Nanobody variants against a YCII-related domain-containing protein

The target is a YCII-related domain-containing protein from Actinomycetes.

Target sequence: MFIVLLKYSAPLEQIDYALPDHRAWVEKQYERGLFLASGRQVPRVGGVIITRPMPRGKLEALLATDPWAEQKLVKYEICEFEATRTAPELMKLNEAVLQG

Starting nanobody, numbered sequentially along the chain: QVQLQESGGGLVQPGGSLRLSCAASGFTVGKSQMSWVRQAPGEGREWVSTIEPNTPTTYYADSVEGRFTIARDNVKNTLYLLMDSLKSDDTAVYYCARILSRDRLWLILYWGQGTQVTVSS

Co-folded model of the target and the binder:
């Protein structure tokens, strides 16, 4: 799984102009079952995306199609982890349960 | 200087085939993550396919899997997209992309100029 931190590297006005296109792009990744959760950081300095397991190279290629990446409005920090413990409602993500 | 030049686009009938080429200079294609991305009129960019550096490992978007093949020729330093069973929905400008990930901070993106593919009856 991945945690992706998006760091704003442009004024909020520019971020906001491209926000509708970014949201449409995010929605496509949910429709494909690739994103689990996403939202704005508090304070508003960026965003967070939590993804299903996938090859890192595929994730990077998908992020490159984000309108915010295309316009160089954000930087990405990508953290990969294995979900060995989850809340009960997230059991399908628990990699330790798959093999007990 | 990094340069990417796409070619091989054109007009084709549904069910037809095309081979797109991306000639690269300033870096080694086989040592880079390379991708194809497309943009249809009035739409955002859509990821099509990726090939990993140093391995034959490839990935495809669901919409093209089984119909498209990404390949590279390390002797010619060229990336290819072999497109079969083309549909009208494949009409787009196709871009070759080089994607670099530096440690933890950002993606570095290099794009070609694009080549137009039009699928119409």
């Amino acid at each position: 799984m991945f945690i992706v931190l998006l760091k704003y590297s442009a004024p909020l006005e520019q971020i906001d102009y491209a926000l509708p296109d970014h949201r449409a792009w995010v929605e496509k990744q949910y429709e494909r079952g690739l994103f689990l959760a996403s939202g704005r950081q508090v304070p508003r300095v960026g965003g967070v995306i939590i993804t299903r397991p996938m090859p890192r190279g595929k994730l990077e290629a998908l992020l490159a199609t984000d309108p915010w990446a295309e316009q160089k409005l954000v930087k990405y920090e990508i953290c990969e982890f294995e979900a060995t413990r989850t809340a009960p409602e997230l059991m399908k993500l628990n990699e330790a349960v798959l093999q007990g | 200087q990094v340069q990417l030049q796409e070619s091989g686009g054109g007009l084709v009938q549904p069910g037809g085939s095309l081979r797109l080429s991306c000639a690269a200079s300033g870096f080694t294609v086989g040592k880079s993550q390379m991708s194809w991305v497309r943009q249809a009129p009035g739409e955002g960019r859509e990821w099509v396919s990726t090939i990993e550096p140093n391995t034959p490992t490839t990935y495809y978007a669901d919409s093209v899997e089984g119909r498209f093949t990404i390949a590279r020729d390390n002797v010619k330093n060229t990336l290819y997209l072999l497109m079969d069973s083309l549909k009208s929905d494949d009409t787009a400008v196709y871009y070759c992309a080089r994607i670099l990930s530096r440690d933890r901070l950002w993606l570095i993106l290099y794009w070609g100029q694009g080549t137009q593919v039009t699928v119409s009856s």

All structures here, and all verdicts on whether a change helps, harms or leaves binding alone, are computed rather than measured.

The first candidate changes Arg104 to Lys and Leu109 to Tyr in the binder's CDR3, and is predicted to bind about as well as the start. Arg104 only grazes target Ile78, and Lys finds no lasting partner. Tyr109 keeps the leucine's contact with target Ala64 but not Ala69. Binder Ile99 also leaves target Ala64, and binder Ser101 loses its hydrogen bond to target Glu60. The start remains the running best.

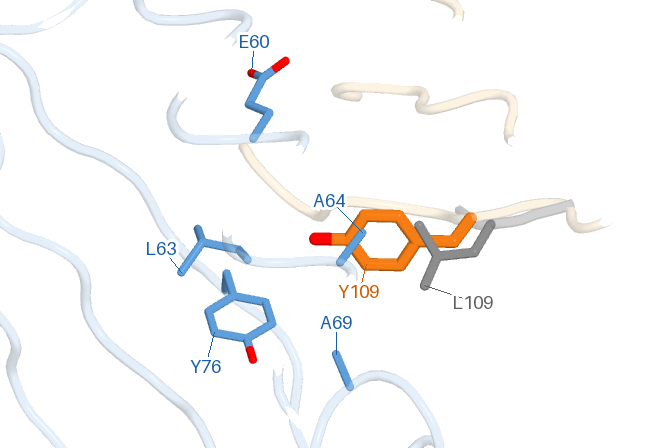
Leu109 to Tyr, with the old side chain gray, the new one orange, and target Glu60, Leu63, Ala64, Ala69 and Tyr76 blue. Here and below, any dashes link polar atoms that lie close in one sampled model; a bond that most other predictions lack is treated as absent in the text.

Changing Arg104 to Tyr leaves predicted binding about level. The tyrosine lies against target Arg56 and hydrogen-bonds to it through its backbone, but these contacts bring no clear gain, and the change is not kept.

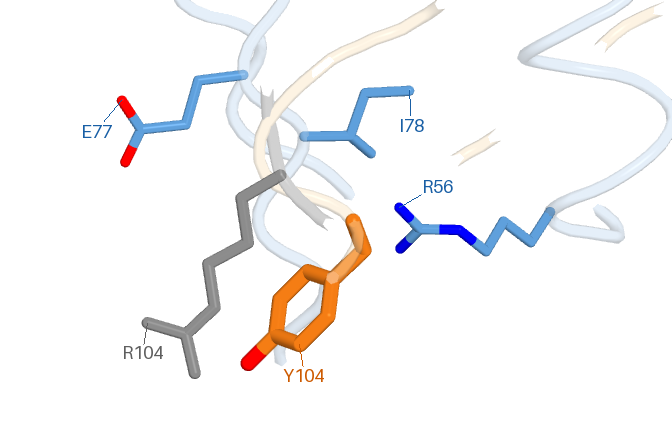
Arg104 to Tyr, with target Arg56, Glu77 and Ile78.

With Leu107 to Lys in CDR3, the nanobody is predicted to bind far worse. Leu107 sits between target Glu60 and Leu63 on a helix and Tyr76 on a strand, whereas the variant cannot be placed reliably. A charged side chain probably suits this largely nonpolar spot poorly, despite the nearby glutamate.

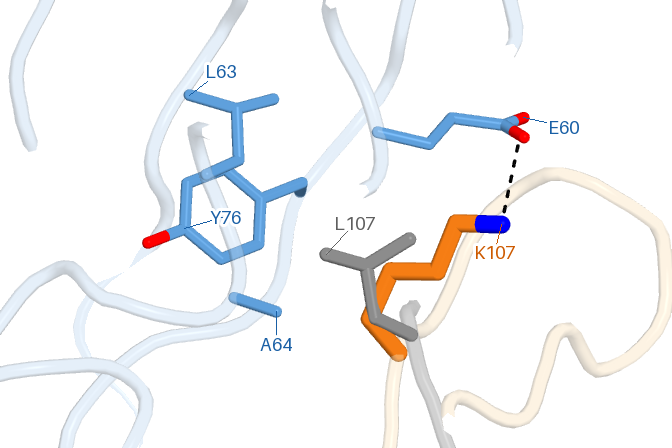
Leu107 to Lys, with target Glu60, Leu63, Ala64 and Tyr76.

The next candidate pairs Tyr59 to Val in CDR2 with Leu107 to Ile, and its predicted binding is far worse. No dependable complex emerges. Valine may fall short of target Pro55, where the tyrosine rests, or isoleucine's different branching may fit the leucine's site badly. The two effects cannot be separated.

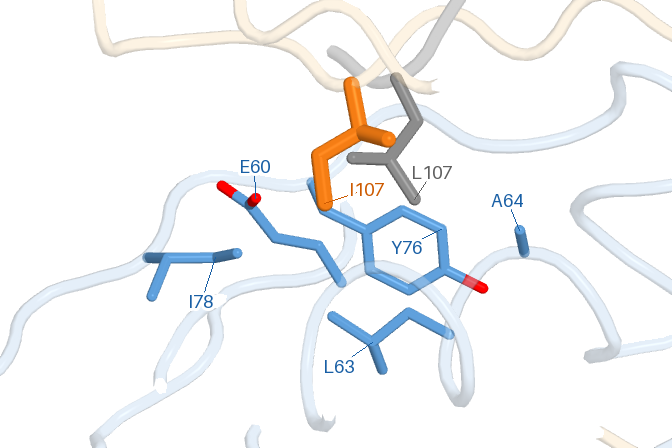
Leu107 to Ile, with target Glu60, Leu63, Ala64, Tyr76 and Ile78.

Gln33 to His, in CDR1, gives a candidate predicted to bind better. Like glutamine, histidine lies against target Gly57 and hydrogen-bonds to its backbone. It also reaches target Glu60, adding packing and a hydrogen bond. A ring with two nitrogens seems well suited to bridging these points on the helix. This becomes the running best.

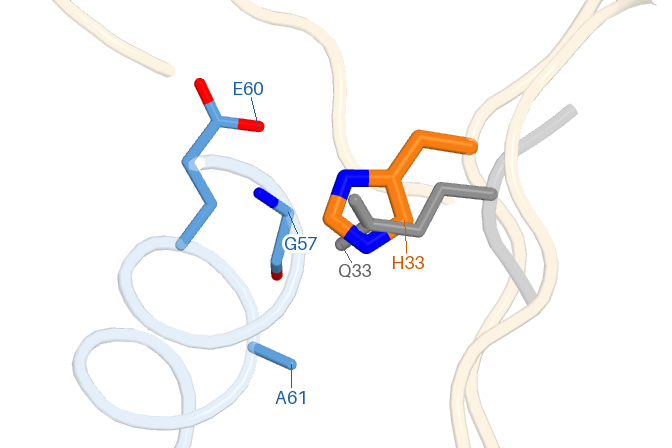
Gln33 to His, with target Gly57, Glu60 and Ala61.

Arg104 to Glu and Trp106 to Met, both in CDR3, together make predicted binding far worse. In the running best, Arg104 now forms a salt bridge with target Glu80, and despite their like charges it lies against target Arg56, bonding to it through its own backbone. Trp106 only brushes target Tyr76 and Glu77. The variant has no trustworthy placement. Repulsion from Glu80 is plausible, though neither change is isolated.

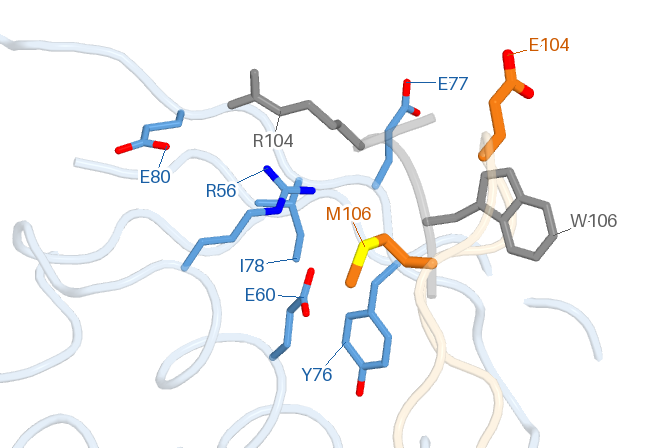
Arg104 to Glu and Trp106 to Met, with target residues including Arg56, Tyr76, Glu77 and Glu80.

A candidate carrying Thr50 to Val in CDR2 and Leu105 to Ile in CDR3 is predicted to bind far worse. Val50 settles against target Ala61, where threonine only skims Gly57 and Ala61. Ile105 leans on target Glu77 but lacks the leucine's backbone hydrogen bonds to Glu77 and Ile78. The lost strand pairing may matter, but either change could be responsible.

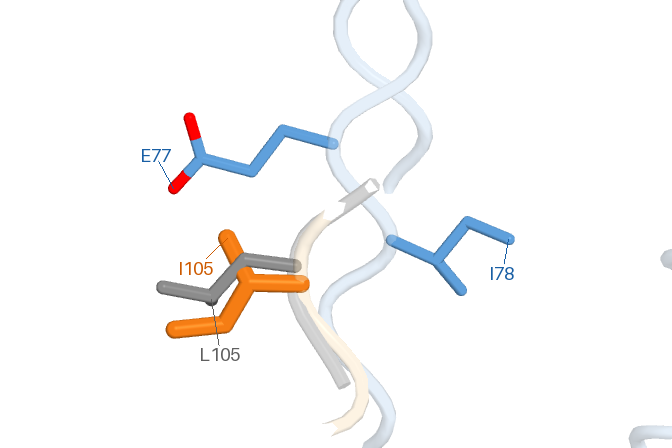
Leu105 to Ile, with target Glu77 and Ile78.

For Ser101 to Lys in CDR3, the prediction is far worse binding. The small serine hydrogen-bonds to target Arg56 and Glu60, while the lysine variant finds no convincing fit. Lysine is probably too long here, and would bring positive charge toward Arg56.

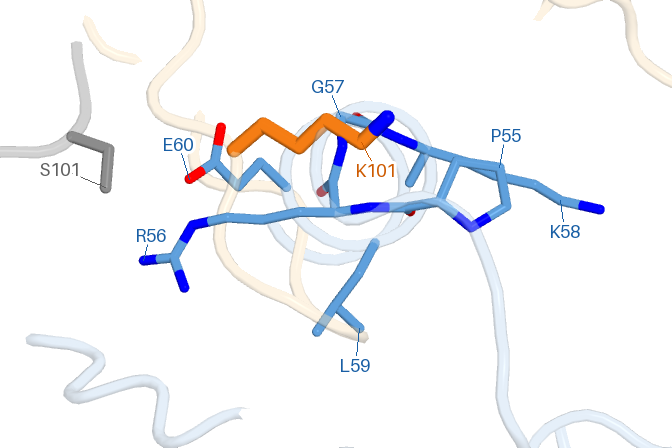
Ser101 to Lys, overlaid on the earlier design's pose, with target Pro55 through Glu60.

Changing Arg104 to Trp yields a nanobody predicted to bind far worse. The salt bridge to target Glu80 and the backbone bond to Arg56 give way to glancing contact with Arg56, Tyr76, Glu77 and Ile78. Binder His33 also loses its hydrogen bond to target Glu60. Since tyrosine is tolerated in the start, the cost may reflect tryptophan's bulk or the larger role Arg104 has alongside His33.

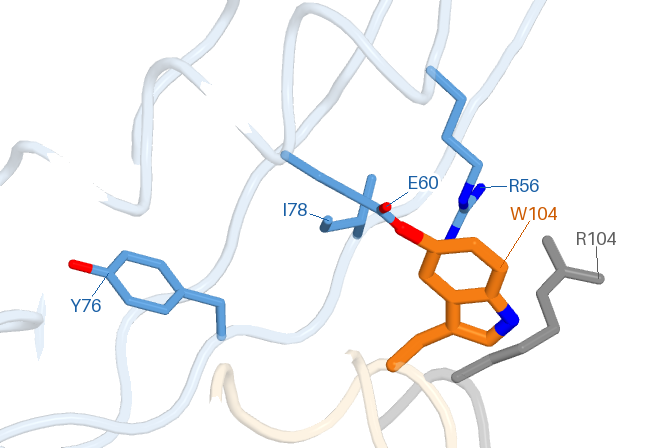
Arg104 to Trp, with the old binder overlaid on the new pose near target Arg56, Glu60, Tyr76 and Ile78.

Thr50 to Leu combined with Arg104 to Met is predicted to bind far worse. How this variant sits on the target is uncertain. Methionine cannot keep the salt bridge to target Glu80, and leucine may crowd target Gly57 and Ala61, but their shares of the loss are unknown.

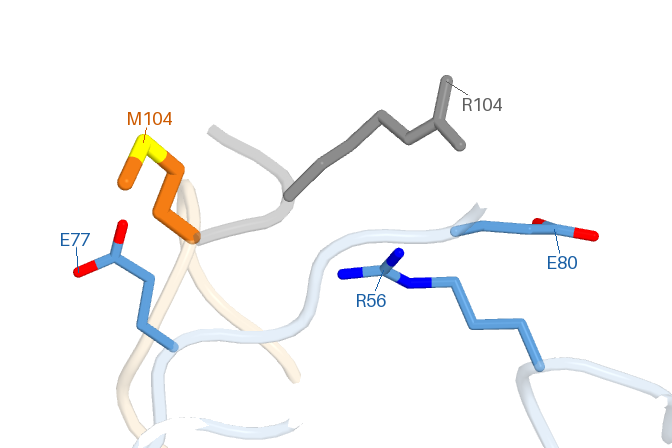
Arg104 to Met, with target Arg56, Glu77 and Glu80.

Another candidate changes Ile99 to Trp and Ser101 to Gln in CDR3, and predicted binding is far worse. Ile99 lies over target Glu60, Ala61 and Ala64, and Ser101 bonds to the same helix. Both replacements are larger and no reliable complex results, which suggests limited room at one or both positions.

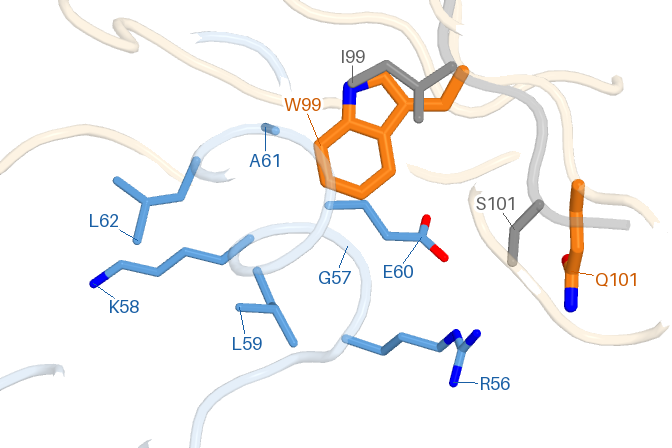
Ile99 to Trp and Ser101 to Gln, overlaid on the earlier design's pose, with target Arg56 through Leu62.

With Trp106 to Phe and Leu109 to Phe, the nanobody is predicted to bind better. Phe109 keeps the leucine's contacts with target Ala64 and Ala69 and extends to Leu63 and Tyr76. Phe106 rests on target Glu77, which tryptophan only brushes. Binder Leu107 gains target Ile78, although binder Ser101 loses its bond to Glu60. Fuller coverage of the nonpolar patch between helix and strand is a likely reason, but the credit belongs to the pair. Both changes join His33 in the running best.

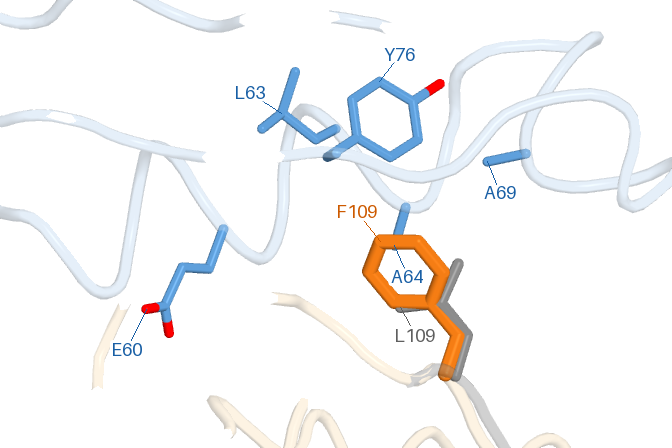
Leu109 to Phe, with target Glu60, Leu63, Ala64, Ala69 and Tyr76.

Leu105 to Ile, now on its own, makes little difference to predicted binding. The backbone hydrogen bond with target Ile78 survives, and isoleucine adds contact with Glu77. This casts suspicion on Thr50 to Val in the earlier pairing, though the surrounding design has since changed. The running best keeps Leu105.

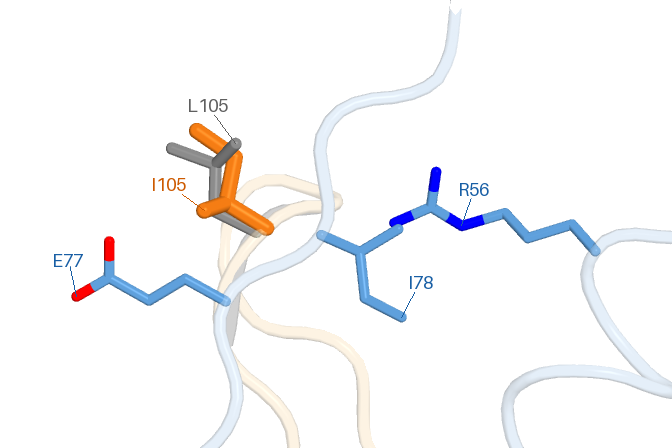
Leu105 to Ile, with target Arg56, Glu77 and Ile78.

The candidate with Ser35 to Tyr in CDR1 is predicted to bind far worse. Serine scarcely reaches target Ala61, whereas tyrosine presses on Gly57 and Ala61 and hydrogen-bonds to Glu60. Binder Ser101 regains its bond to Glu60, and binder Phe106 picks up target Lys7 and Lys75. However, binder His33 loses its packing against Gly57 and Glu60 and its bond to Glu60. The tyrosine appears to displace a more valuable residue.

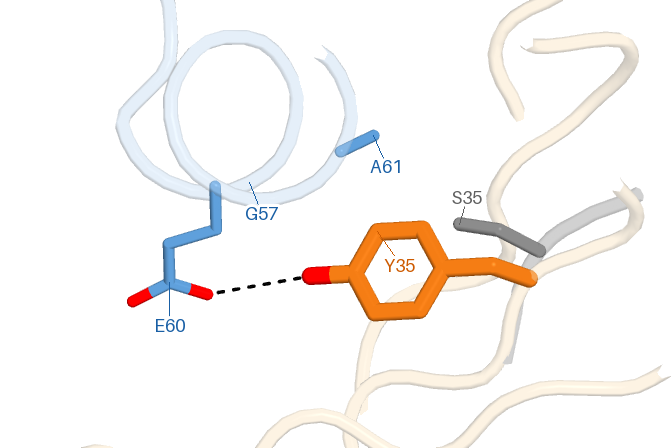
Ser35 to Tyr, with target Gly57, Glu60 and Ala61.

Changing Phe109 to Trp makes predicted binding worse. Tryptophan covers the same target residues and adds a hydrogen bond to the backbone of Glu60. Yet the backbone bonds from binder Leu105 to target Ile78 and from binder Leu107 to target Tyr76 disappear, as does Leu107's packing against Tyr76. The larger ring may lever CDR3 away from the strand.

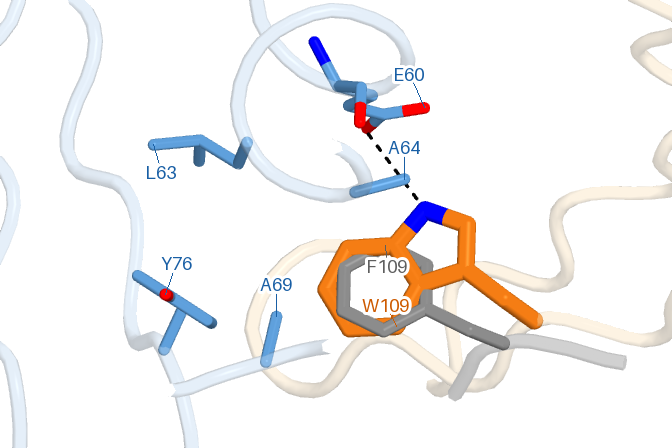
Phe109 to Trp, with target Glu60, Leu63, Ala64, Ala69 and Tyr76.

Ser35 to Trp gives a candidate predicted to bind far worse. Serine sits at the edge of contact with target Ala61, and with tryptophan there the binder cannot be positioned with any certainty. Together with the tyrosine result, this suggests that a large ring does not fit.

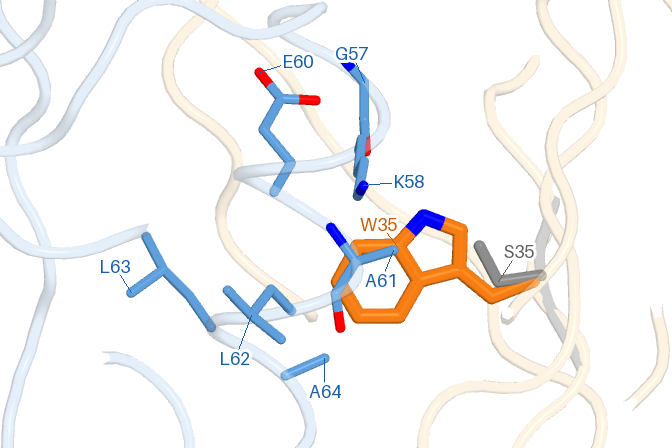
Ser35 to Trp, overlaid on the earlier design's pose, with target residues including Gly57, Glu60, Ala61 and Ala64.

With Leu105 to Pro, the nanobody is predicted to bind better. Proline gives up the backbone bond with target Ile78 and only skims Tyr76 and Glu77, so its own contacts do not explain the gain. Elsewhere, binder Ser101 bonds to target Glu60 again, and binder Phe106 meets target Lys7 and Lys75. Binder Arg104 loses both its backbone bond to target Arg56 and its closeness to that like charge. Proline may hold the loop in a shape that serves its neighbors. The change is carried forward.

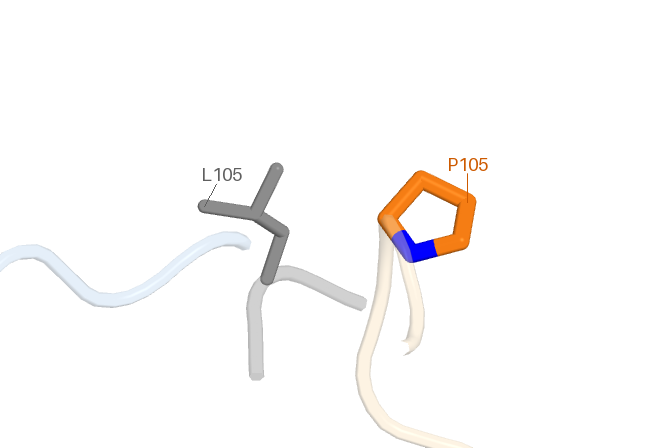
Leu105 to Pro, with the old binder overlaid on the new pose and no target residue near enough to draw.

The best design overall carries Gln33 to His, Leu105 to Pro, Trp106 to Phe and Leu109 to Phe. It is predicted to bind far better than the start, with moderate confidence in the modelled interface.

Final sequence: QVQLQESGGGLVQPGGSLRLSCAASGFTVGKSHMSWVRQAPGEGREWVSTIEPNTPTTYYADSVEGRFTIARDNVKNTLYLLMDSLKSDDTAVYYCARILSRDRPFLIFYWGQGTQVTVSS

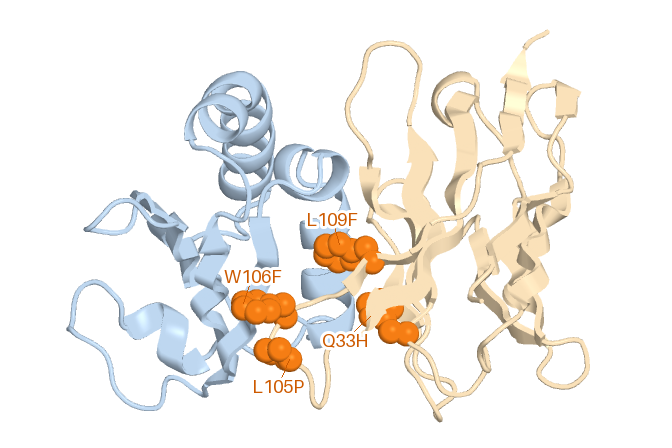
The whole final complex, with the target pale blue, the binder pale orange and side chains that differ from the start as orange spheres.

The predictions favor a binder that covers the nonpolar patch between the target's helix and strand. Binder Leu107 and Phe109 do this across target Leu63, Ala64, Ala69, Tyr76 and Ile78, while binder Phe106, next to Pro105, lies on target Lys7, Lys75 and Tyr76. Target Glu60 is best served by compact hydrogen-bonding partners, binder His33 and Ser101, with the aliphatic Ile99 alongside. The framework, never varied here, adds packing from Val37, Trp47 and Trp111 and a salt bridge from Arg45 to target Glu70, and CDR2's Tyr59 covers target Pro55.

On the binder, the predictions disfavor large rings at 35, lysine at 101 or 107, and tryptophan at 104 or 109. Changes at 50, 59 and 99 fare badly too, but appear only in pairs, so the case against them is weaker. An added contact is generally not favored when it pulls His33 off the target's helix or Leu107 off its strand.